# Mutating a minibinder against the Vibrio mannitol operon repressor

How does a helical binder cover a surface that mixes aliphatic side chains, acidic groups and exposed backbone? Burying the nonpolar parts sheds water profitably, but each polar group covered needs a new partner. This is the problem posed by a site on the Vibrio mannitol operon repressor, shown here as what may be a single domain. Every structure and binding effect below is computed, and none is measured.

Target sequence: MLNQISDADFHSALDNEDELGSVIRVHLHIEYYVNELLKLLAVEPQSILSMKLDYSSKLDLLVALGVDEQTKPMLLQLGRLRNKFAHDLGYQLNNDNVGALYDKLPSAQKQLLHTCYKKVSCKSDGVNDKSYAALLPKSKFTLIAIVIRRHLITLVEKIDGQLVLEKIV

Starting binder, 70 residues: DDDDDDDLRAVIDELEDFFENDPFGRRARAYLRSAKRFLDKGNEKLKKIVKILIRQIKAMRRRIKRYYRQ

Structure prediction before any mutation:
């Protein structure tokens, strides 16, 4: 079942979680779309899905199946972040680890993040807009996660449309 | 010794010959280029990905052979 909640509902779900909950929820959504992409791109999807490949191997396979390799670094960094939270009960989001994730975004996704934030902040009456840099680390992470998720949804929809037109026997 | 690499390259060459100029072979040829690129990196993890990709390409070959037999 494709869970395609709106960006606003996704944002609210992350706001209702603590940092650990947010990071885990983001990873679950992202890996869901990774699996959807594998299903669309593979000739025999069930043979791939039954292999129970780890997350990083799924990302390598997506690139091999034609996904732009610039997509991989940001997704891999999300997996590293999830692993840090899984192995360290005191691990916290901070400007360093969120900055490392931001740095892995392709330029187009960085531009989209700032464009989207500008639109959201412009709705605040009588208050000077906070810069992205001044946001709390969890708020930065939430914006990054929304942008990554939207990119993957768009990619699924693009590939699905292309394959419908190119199906062979 | 990397005899396994030589075997994989031989399979890739065989599959390239099959899909050469085939009107249904565009995806397979793209996947074969990816397999060669990944194999050239020499990474054992990526070699596993190459083996998966070859299996998918062989599935494409089976479907095309079936189509031509009808």
């Amino acid at each position: 079942m494709l869970n395609q909640i709106s960006d606003a509902d996704f944002h609210s779900a992350l706001d209702n979680e603590d940092e650990l909950g947010s990071v885990i929820r983001v990873h679950l959504h992202i890996e869901y779309y990774v699996n959807e992409l594998l299903k669309l791109l593979a000739v025999e999807p069930q043979s791939i899905l039954s292999m129970k490949l780890d997350y990083s191997s799924k990302l390598d396979l997506l690139v091999a199946l034609g996904v732009d390799e610039q997509t991989k670094p940001m997704l891999l960094q999300l997996g590293r972040l999830r692993n840090k939270f899984a192995h360290d009960l005191g691990y916290q989001l901070n400007n360093d680890n969120v900055g490392a994730l931001y740095d892995k975004l392709p330029s187009a996704q960085k531009q989209l993040l700032h464009t989207c934030y500008k639109k959201v902040s412009c709705k605040s009456d009588g208050v000077n807009d906070k810069s992205y840099a001044a946001l709390l680390p969890k708020s930065k992470f939430t914006l990054i996660a929304i942008v990554i998720r939207r990119h993957l949804i768009t990619l699924v929809e693009k590939i699905d449309g292309q394959l419908v037109l190119e199906k062979i026997v | 010794d990397d005899d396994d690499d030589d075997d994989l390259r031989a399979v890739i060459d065989e599959l390239e010959d099959f899909f050469e100029n085939d009107p249904f072979g565009r995806r397979a040829r793209a996947y074969l280029r990816s397999a060669k690129r990944f194999l050239d990196k020499g990474n054992e993890k990526l070699k596993k990905i190459v083996k998966i990709l070859i299996r998918q390409i062989k599935a494409m070959r089976r479907r095309i052979k079936r189509y031509y037999r009808q």

Each step mutates the working design, the best so far, which begins as the starting binder. Mutated residues belong to the binder, and the partners they touch belong to the target.

## Step 1: p.Tyr31Ile/p.Phe38Trp/p.Lys45Arg

Q: On helix 2, Tyr31 hydrogen-bonds to target Leu41's backbone and touches Leu65, while Phe38 covers Asp60, Val63 and Ala64. On helix 3, Lys45 engages Ser56, Ser57 and Asp60. Are these mutations favourable or unfavourable for binding?

A: Unfavourable, as predicted, so they are dropped. Ile31 keeps only Leu65, Trp38 misses Val63, and Arg45 holds Ser56 and Asp60. Binder Phe24 and Ser34 also lose their contacts, suggesting a shifted fit.

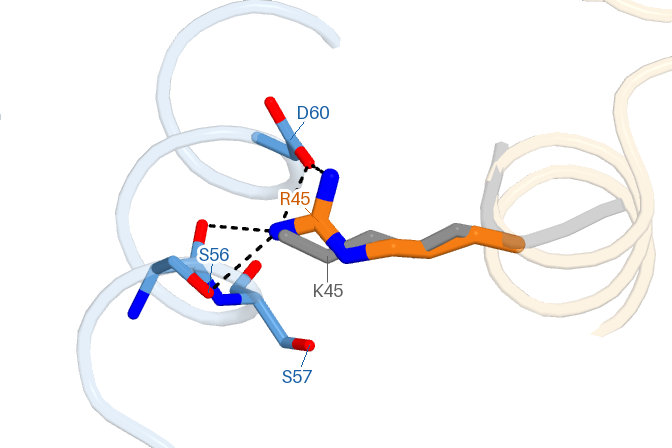
p.Lys45Arg near Ser56, Ser57 and Asp60, with the old side chain gray, the new one orange and target residues blue. Each close-up shows one of several predicted models, with close polar atoms joined by dashes; the text goes by what most predictions agree on, which may be fewer bonds.

## Step 2: p.Ser34Tyr/p.Phe38Trp/p.Lys58Arg

Q: Ser34, on helix 2, hydrogen-bonds to target Ala64's backbone, with Phe38 packed alongside. Lys58, on helix 3, has no steady partner. Would I regret ordering this variant?

A: Probably; predicted binding gets far worse. No reliable binding mode emerges, so contacts cannot identify the cause.

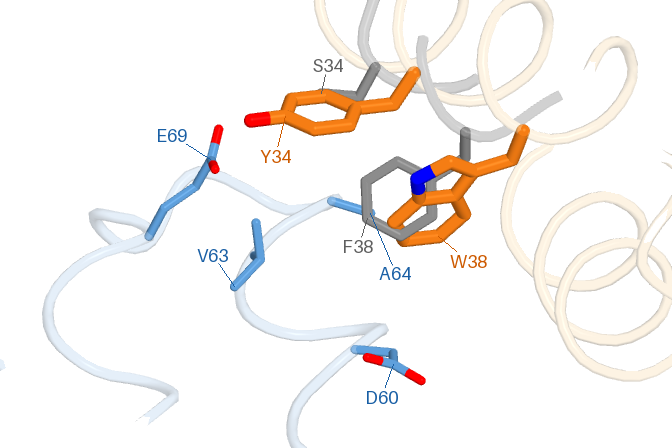
p.Ser34Tyr/p.Phe38Trp near target Asp60, Val63, Ala64 and Glu69.

## Step 3: p.Tyr31Val/p.Ser34Tyr/p.Arg55Thr

Q: Tyr31 contacts target Leu41 and Leu65, Ser34 contacts Ala64, and Arg55 on helix 3 grazes Met51. Do these mutations leave affinity intact?

A: Predicted affinity actually increases, and this becomes the working design. Tyr34 lies across target Val63, Ala64 and Glu69 and hydrogen-bonds to Glu69, which also gains a salt bridge from binder Arg37. Val31 and Thr55 make only glancing contact. A ring with a polar tip plausibly suits this mixed patch, though the three effects cannot be separated.

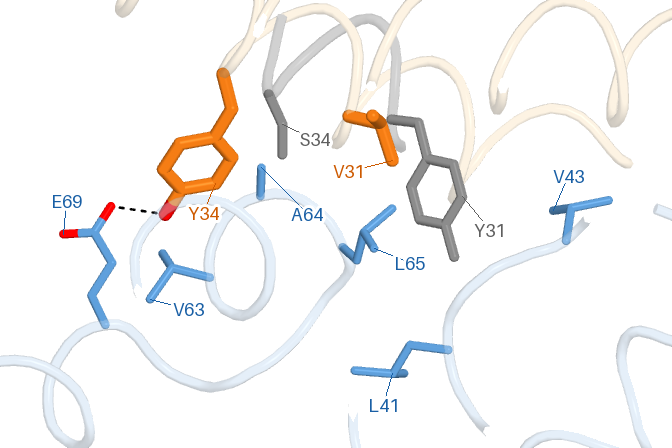
p.Tyr31Val/p.Ser34Tyr near target Leu41, Val63, Ala64, Leu65 and Glu69.

## Step 4: p.Tyr34Arg/p.Arg37Asn/p.Tyr67Ile

Q: Tyr34 and its helix 2 neighbour Arg37 both engage target Glu69. Tyr67, ending helix 3, has no steady contact. Is the change favourable or unfavourable?

A: Strongly unfavourable in the prediction, and discarded. Arg34 reaches only Ala64, while Asn37 and Ile67 find no partner. Abandoning Glu69 is a likely cost.

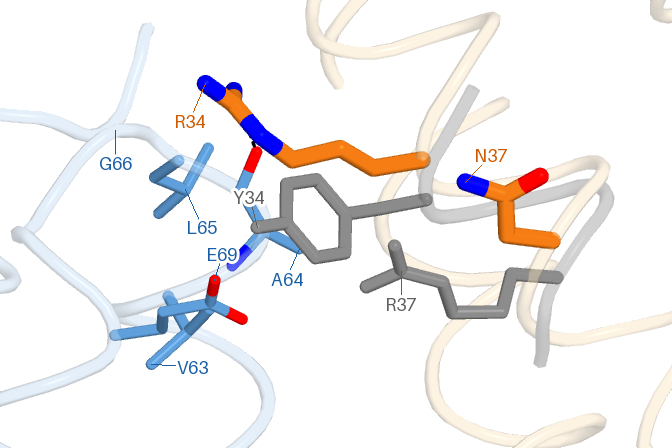
p.Tyr34Arg/p.Arg37Asn near target Val63, Ala64 and Glu69.

## Step 5: p.Phe24Met/p.Lys45Arg/p.Ile52Lys/p.Arg63Gln

Q: Loop residue Phe24 currently lacks a steady contact. On helix 3, Lys45 meets target Ser56 and Ser57, Ile52 nestles among Ile48, Met51, Leu53 and Leu61, and Arg63 holds Val43. Is this an order I'd regret?

A: Probably; expected binding is far worse, with no dependable placement on the target. Putting a charged lysine into that hydrophobic cluster is one plausible cause.

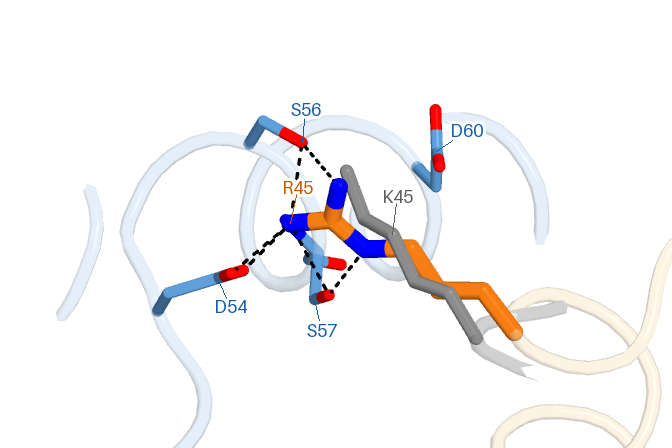
p.Lys45Arg near target Asp54, Ser56, Ser57 and Asp60.

## Step 6: p.Lys45His/p.Gln56Phe/p.Arg63Glu

Q: Lys45 hydrogen-bonds to target Ser56. Gln56, midway along helix 3, bonds to Ser47 and the backbone of Val43 and Glu44, and Arg63 also bonds to Val43's backbone. Does affinity survive?

A: No, predicted affinity drops sharply, and the model cannot settle on a complex. Phenylalanine and glutamate side chains lack the donors of the residues they replace, which may leave the target loop unsatisfied.

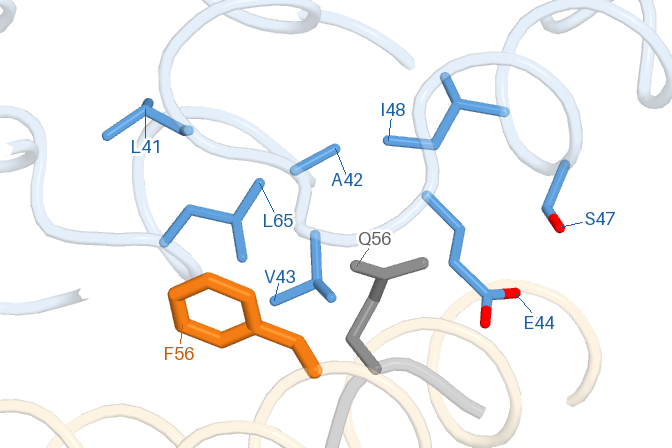
p.Gln56Phe near target Val43, Glu44, Ser47 and Ile48.

## Step 7: p.Arg27Trp/p.Ile49Leu

Q: Arg27, on helix 2, hydrogen-bonds to the backbone of target Leu41 and Leu65. Ile49, on helix 3, rests against Ser57 and Leu61. Favourable or unfavourable?

A: Favourable, by prediction, and both mutations join the working design. Trp27 keeps a bond to Leu65's backbone while packing against Val43 and Leu65, and Leu49 adds Asp60. The indole probably helps by combining a donor with a broad nonpolar face, although leucine may contribute too.

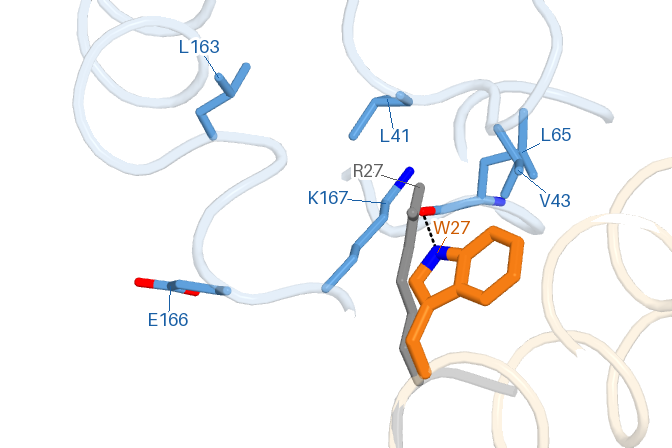
p.Arg27Trp near target Leu41, Val43 and Leu65.

## Step 8: p.Phe24Met/p.Arg63Trp

Q: Phe24 and Arg63 both touch target Ile168, and Arg63 also packs and hydrogen-bonds at Val43. Would I regret this pair?

A: Probably; modelled binding is far worse and no credible complex forms. A rigid indole may be unable to follow arginine's path to the backbone, but Met24 could equally be responsible.

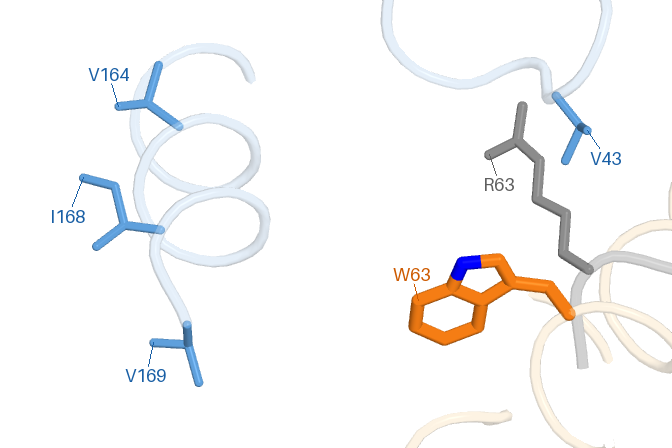
p.Arg63Trp near target Val43, Ile168 and Val169.

## Step 9: p.Val31Ile/p.Tyr34Ser/p.Ile64Val

Q: Val31 now touches target Leu65, Tyr34 spans Val63, Ala64 and Glu69, and Ile64 on helix 3 brushes Ile168. Is affinity preserved?

A: No, computed affinity falls steeply. Ile31 keeps Leu65, but Ser34 reaches only Ala64, Val64 has no steady contact, and binder Met60 leaves target Val43. Losing the tyrosine's reach seems the likeliest cause.

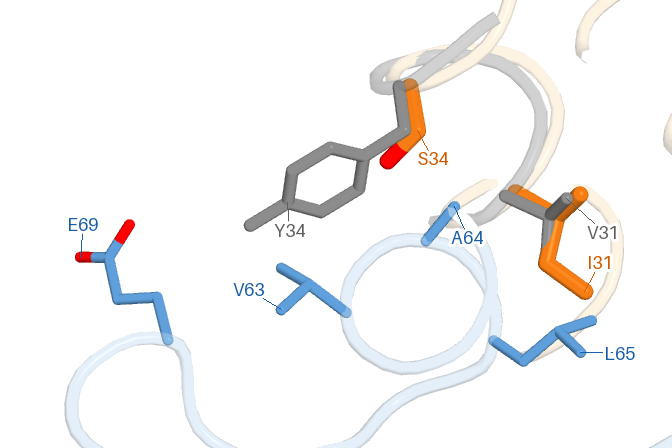
p.Val31Ile/p.Tyr34Ser near target Val63, Ala64, Leu65 and Glu69.

## Step 10: p.Tyr34Val/p.Leu46Ser/p.Lys48Asn/p.Leu49Gln

Q: Tyr34 covers the target's Ala64 patch. Early in helix 3, Leu46 skims Asp60, Lys48 leans on Met51 and Leu53, and Leu49 covers Ser57, Asp60 and Leu61. State whether this set is favourable or unfavourable.

A: Very unfavourable in the model, which finds no convincing bound arrangement. Smaller or more polar side chains probably strip nonpolar surface from both helices at once.

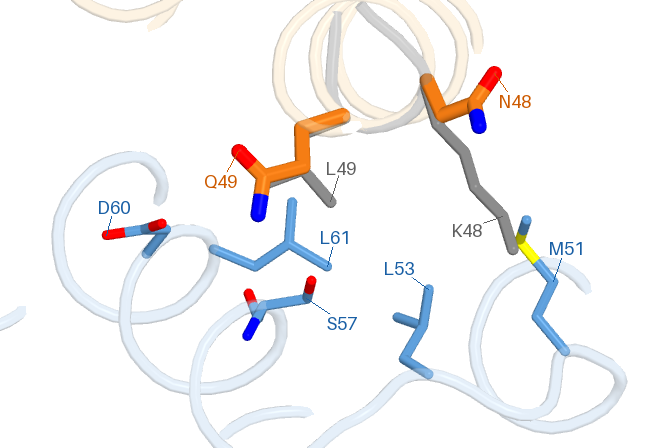
p.Lys48Asn/p.Leu49Gln, overlaid on the earlier design's pose, near target Met51, Leu53, Ser57, Asp60 and Leu61.

## Step 11: p.Ala30Arg/p.Phe38Trp/p.Lys45Arg/p.Lys51Arg

Q: Ala30 on helix 2 and Lys51 on helix 3 have no steady partners. Phe38 touches target Asp60 and Ala64, and Lys45 meets Asp54, Ser56 and Ser57. Would I regret ordering these?

A: No, predicted binding improves, and all four enter the working design. Arg30 hydrogen-bonds to the backbone of target Val63, Ala64 and Val67 and touches Gly66. Trp38 adds Leu61, Arg45 bonds to Ser57 and pairs with Asp60, and Arg51 stays free. Guanidinium suits the carbonyls exposed where a helix ends, so Arg30 is a plausible contributor. Trp38 and Arg45 also appear in losing variants, so their value may depend on context.

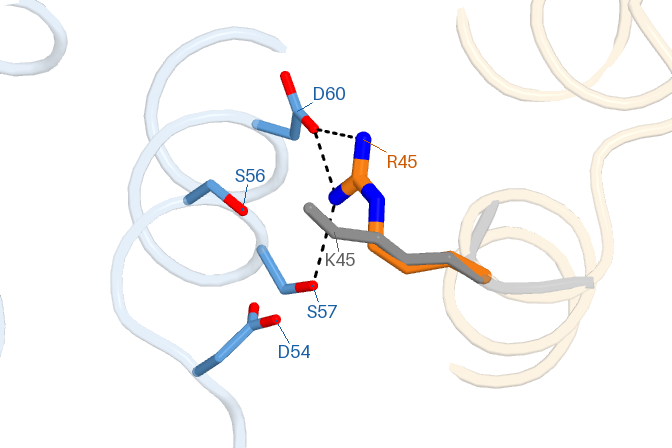
p.Lys45Arg near target Asp54, Ser56, Ser57 and Asp60.

## Step 12: p.Arg37Gly/p.Arg45Phe/p.Leu46Phe/p.Met60Ser

Q: Arg37 and Arg45 form salt bridges with target Glu69 and Asp60, respectively. Leu46 grazes Asp60, and Met60 on helix 3 rests on Val43. Does affinity stay intact?

A: No, expected affinity collapses, and the binder's placement becomes uncertain. Removing both cations probably hurts on this acidic surface, and glycine may also loosen helix 2.

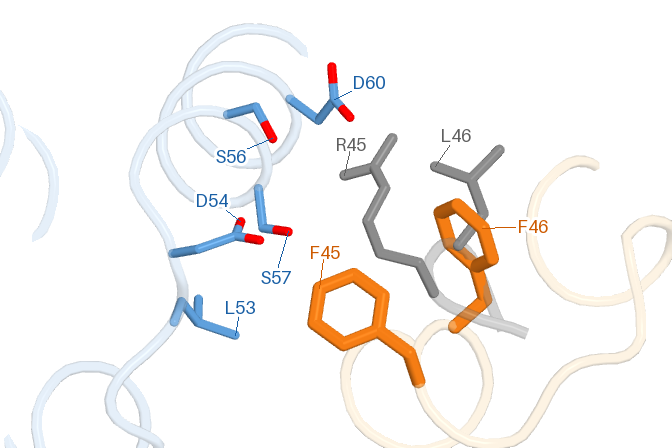
p.Arg45Phe/p.Leu46Phe near target Asp54, Ser57 and Asp60.

## Step 13: p.Thr55Gln/p.Gln56Tyr/p.Ala59Asn/p.Arg63Thr

Q: Along helix 3, Thr55 brushes target Ser47, Gln56 hydrogen-bonds to Val43, Glu44 and Ser47, Ala59 touches Val43 and Glu44, and Arg63 holds Val43. Favourable or unfavourable?

A: Markedly unfavourable, the prediction says. Tyr56 bonds instead to Leu41's backbone and packs against Ala42, Val43 and Leu65, while the other three lose contact. The new packing apparently cannot replace the original hydrogen-bond network.

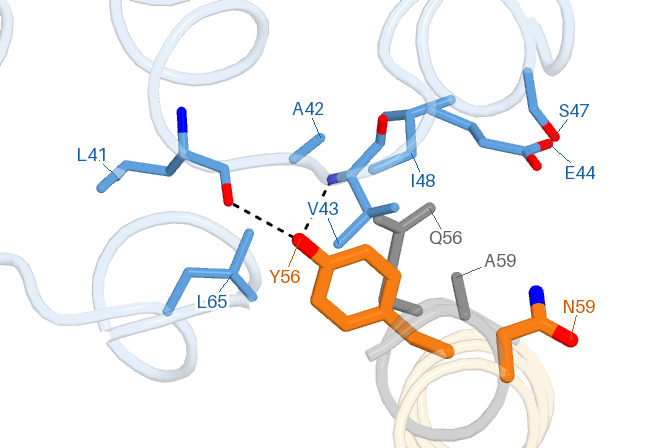
p.Gln56Tyr/p.Ala59Asn near target Leu41, Val43, Glu44 and Ser47.

## Step 14: p.Phe24Ile/p.Leu49Val

Q: Phe24 now touches target Val169, and Leu49 covers Ser57, Asp60 and Leu61. Is this a variant I'd regret?

A: Probably; predicted binding gets far worse. Ile24 loses contact, Val49 misses Asp60, and binder Val31 and Trp38 lose target Leu65 and Leu61, respectively. Both replacements stay hydrophobic, so size and shape seem to matter.

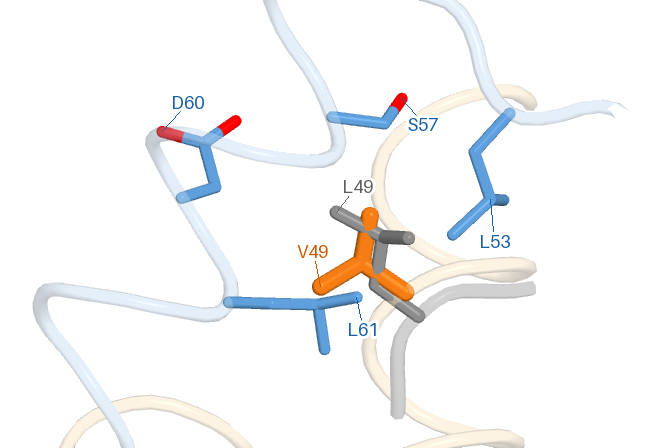
p.Leu49Val near target Ser57, Asp60 and Leu61.

## Step 15: p.Thr55Asn/p.Met60Tyr

Q: Thr55 lightly touches target Ser47, and Met60 lies against Val43. Does this pair leave affinity intact?

A: Yes, modelled affinity is about the same, and the working design stands. Tyr60 keeps Val43, while Asn55 and binder Phe24 lose their contacts. Position 60 seems to accept either large side chain.

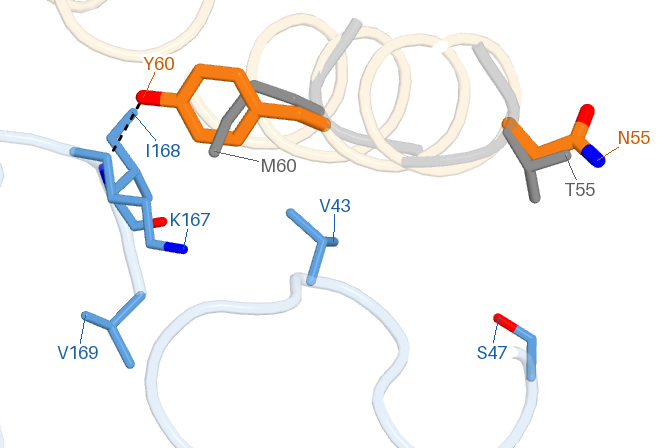
p.Thr55Asn/p.Met60Tyr near target Val43, Ser47 and Ile168.

## Step 16: p.Tyr34Thr/p.Gln56Glu

Q: Tyr34 reaches target Val63, Ala64 and Glu69, and Gln56 bonds to Ser47 and the Val43–Glu44 backbone. Are these mutations favourable or unfavourable?

A: Unfavourable in the computation, and not kept. Glu56 retains backbone bonds but loses Ser47. Thr34 touches only Ala64, and binder Arg30 loses target Val63, Ala64 and Gly66, hinting that the tyrosine helps position it.

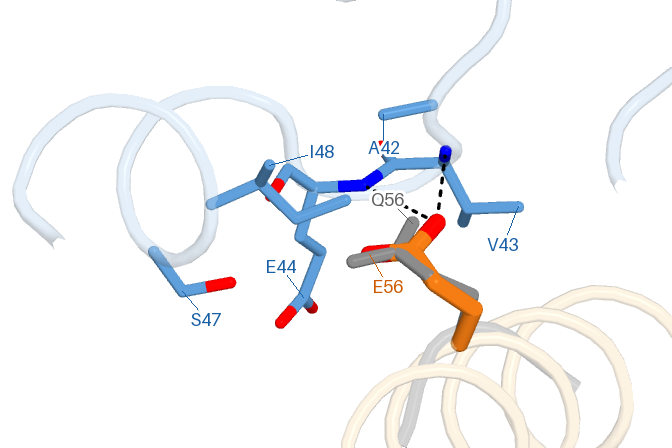
p.Gln56Glu near target Val43, Glu44, Ser47 and Ile48.

## Step 17: p.Ala59Lys/p.Arg62Glu

Q: On helix 3, Ala59 touches target Val43 and Glu44, and Arg62 forms a salt bridge with Glu44. Would I regret this order?

A: Not really; predicted binding is essentially unchanged, so the working design stays. Glu62 disengages, but Lys59 keeps the packing and takes over the salt bridge, probably compensating.

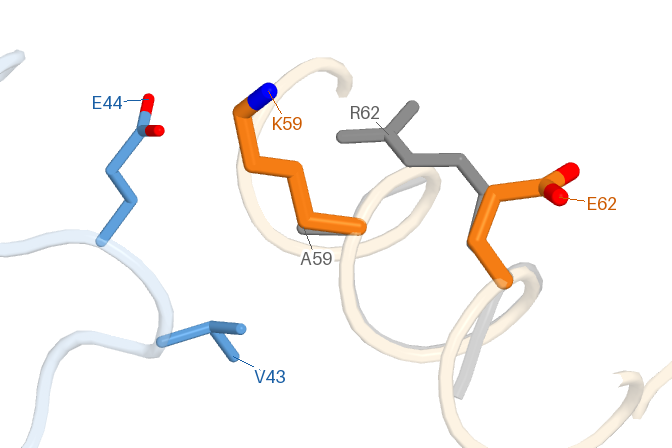
p.Ala59Lys/p.Arg62Glu near target Val43 and Glu44.

## Step 18: p.Arg30Pro/p.Tyr34Ala/p.Leu46Pro

Q: Arg30 bonds to the backbone of target Val63, Ala64 and Val67, Tyr34 spans Val63, Ala64 and Glu69, and Leu46 skims Asp60. Does affinity hold?

A: No, predicted affinity drops heavily. Neither proline makes steady contact, and Ala34 keeps only Ala64. Binder Trp27 and Arg37 also release target Leu65 and Glu69, respectively. Prolines lack a backbone NH and probably distort the helices, compounding the side-chain losses.

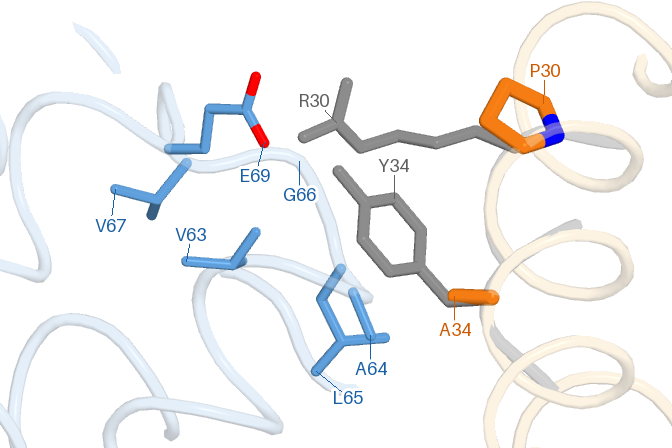
p.Arg30Pro/p.Tyr34Ala near target Val63, Ala64, Val67 and Glu69.

## What this target wants

The best design comes from step 11 and carries the mutations of steps 3, 7 and 11. It is predicted to bind far better than the start, with a confidently modelled interface.

Final binder: DDDDDDDLRAVIDELEDFFENDPFGRWARRVLRYAKRWLDKGNERLKKLVRILITQIKAMRRRIKRYYRQ

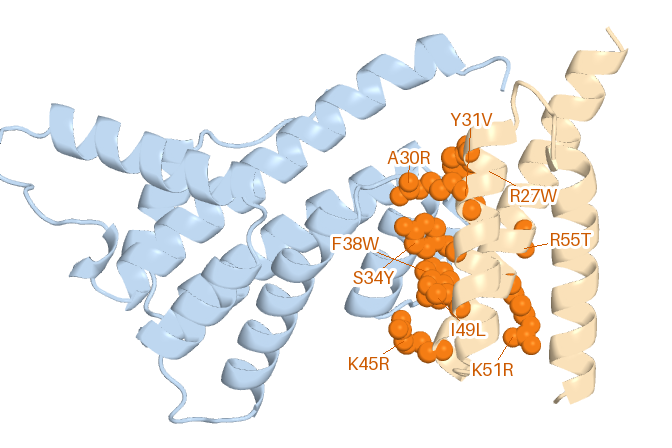
The final complex, with the target pale blue, the binder pale orange and side chains differing from the start as orange spheres.

On binder helix 2, the predictions favor side chains that combine packing with hydrogen bonding: Trp27 at target Leu65, Arg30 at the Val63–Val67 backbone, and Tyr34 across Val63, Ala64 and Glu69. Every variant that replaces Tyr34 fares worse. Val31 and Trp38 add nonpolar cover, as does loop residue Phe24.

On helix 3, they favor aliphatic Leu49, Ile52 and Leu53 around target Leu61, with Gln56 and Arg63 bonding to the backbone of the Val43 loop. Cations suit the target's acids: binder Arg37 for Glu69, Arg45 for Asp60, and Arg62 or Lys59 for Glu44. Binder positions 55 and 60 allow some variation.

The predictions disfavor charging or shrinking the hydrophobic contacts, placing aromatics at binder position 56, stripping away salt bridges, and putting proline or glycine in the helices. Because mutations always come in groups here, each single-residue preference remains an inference.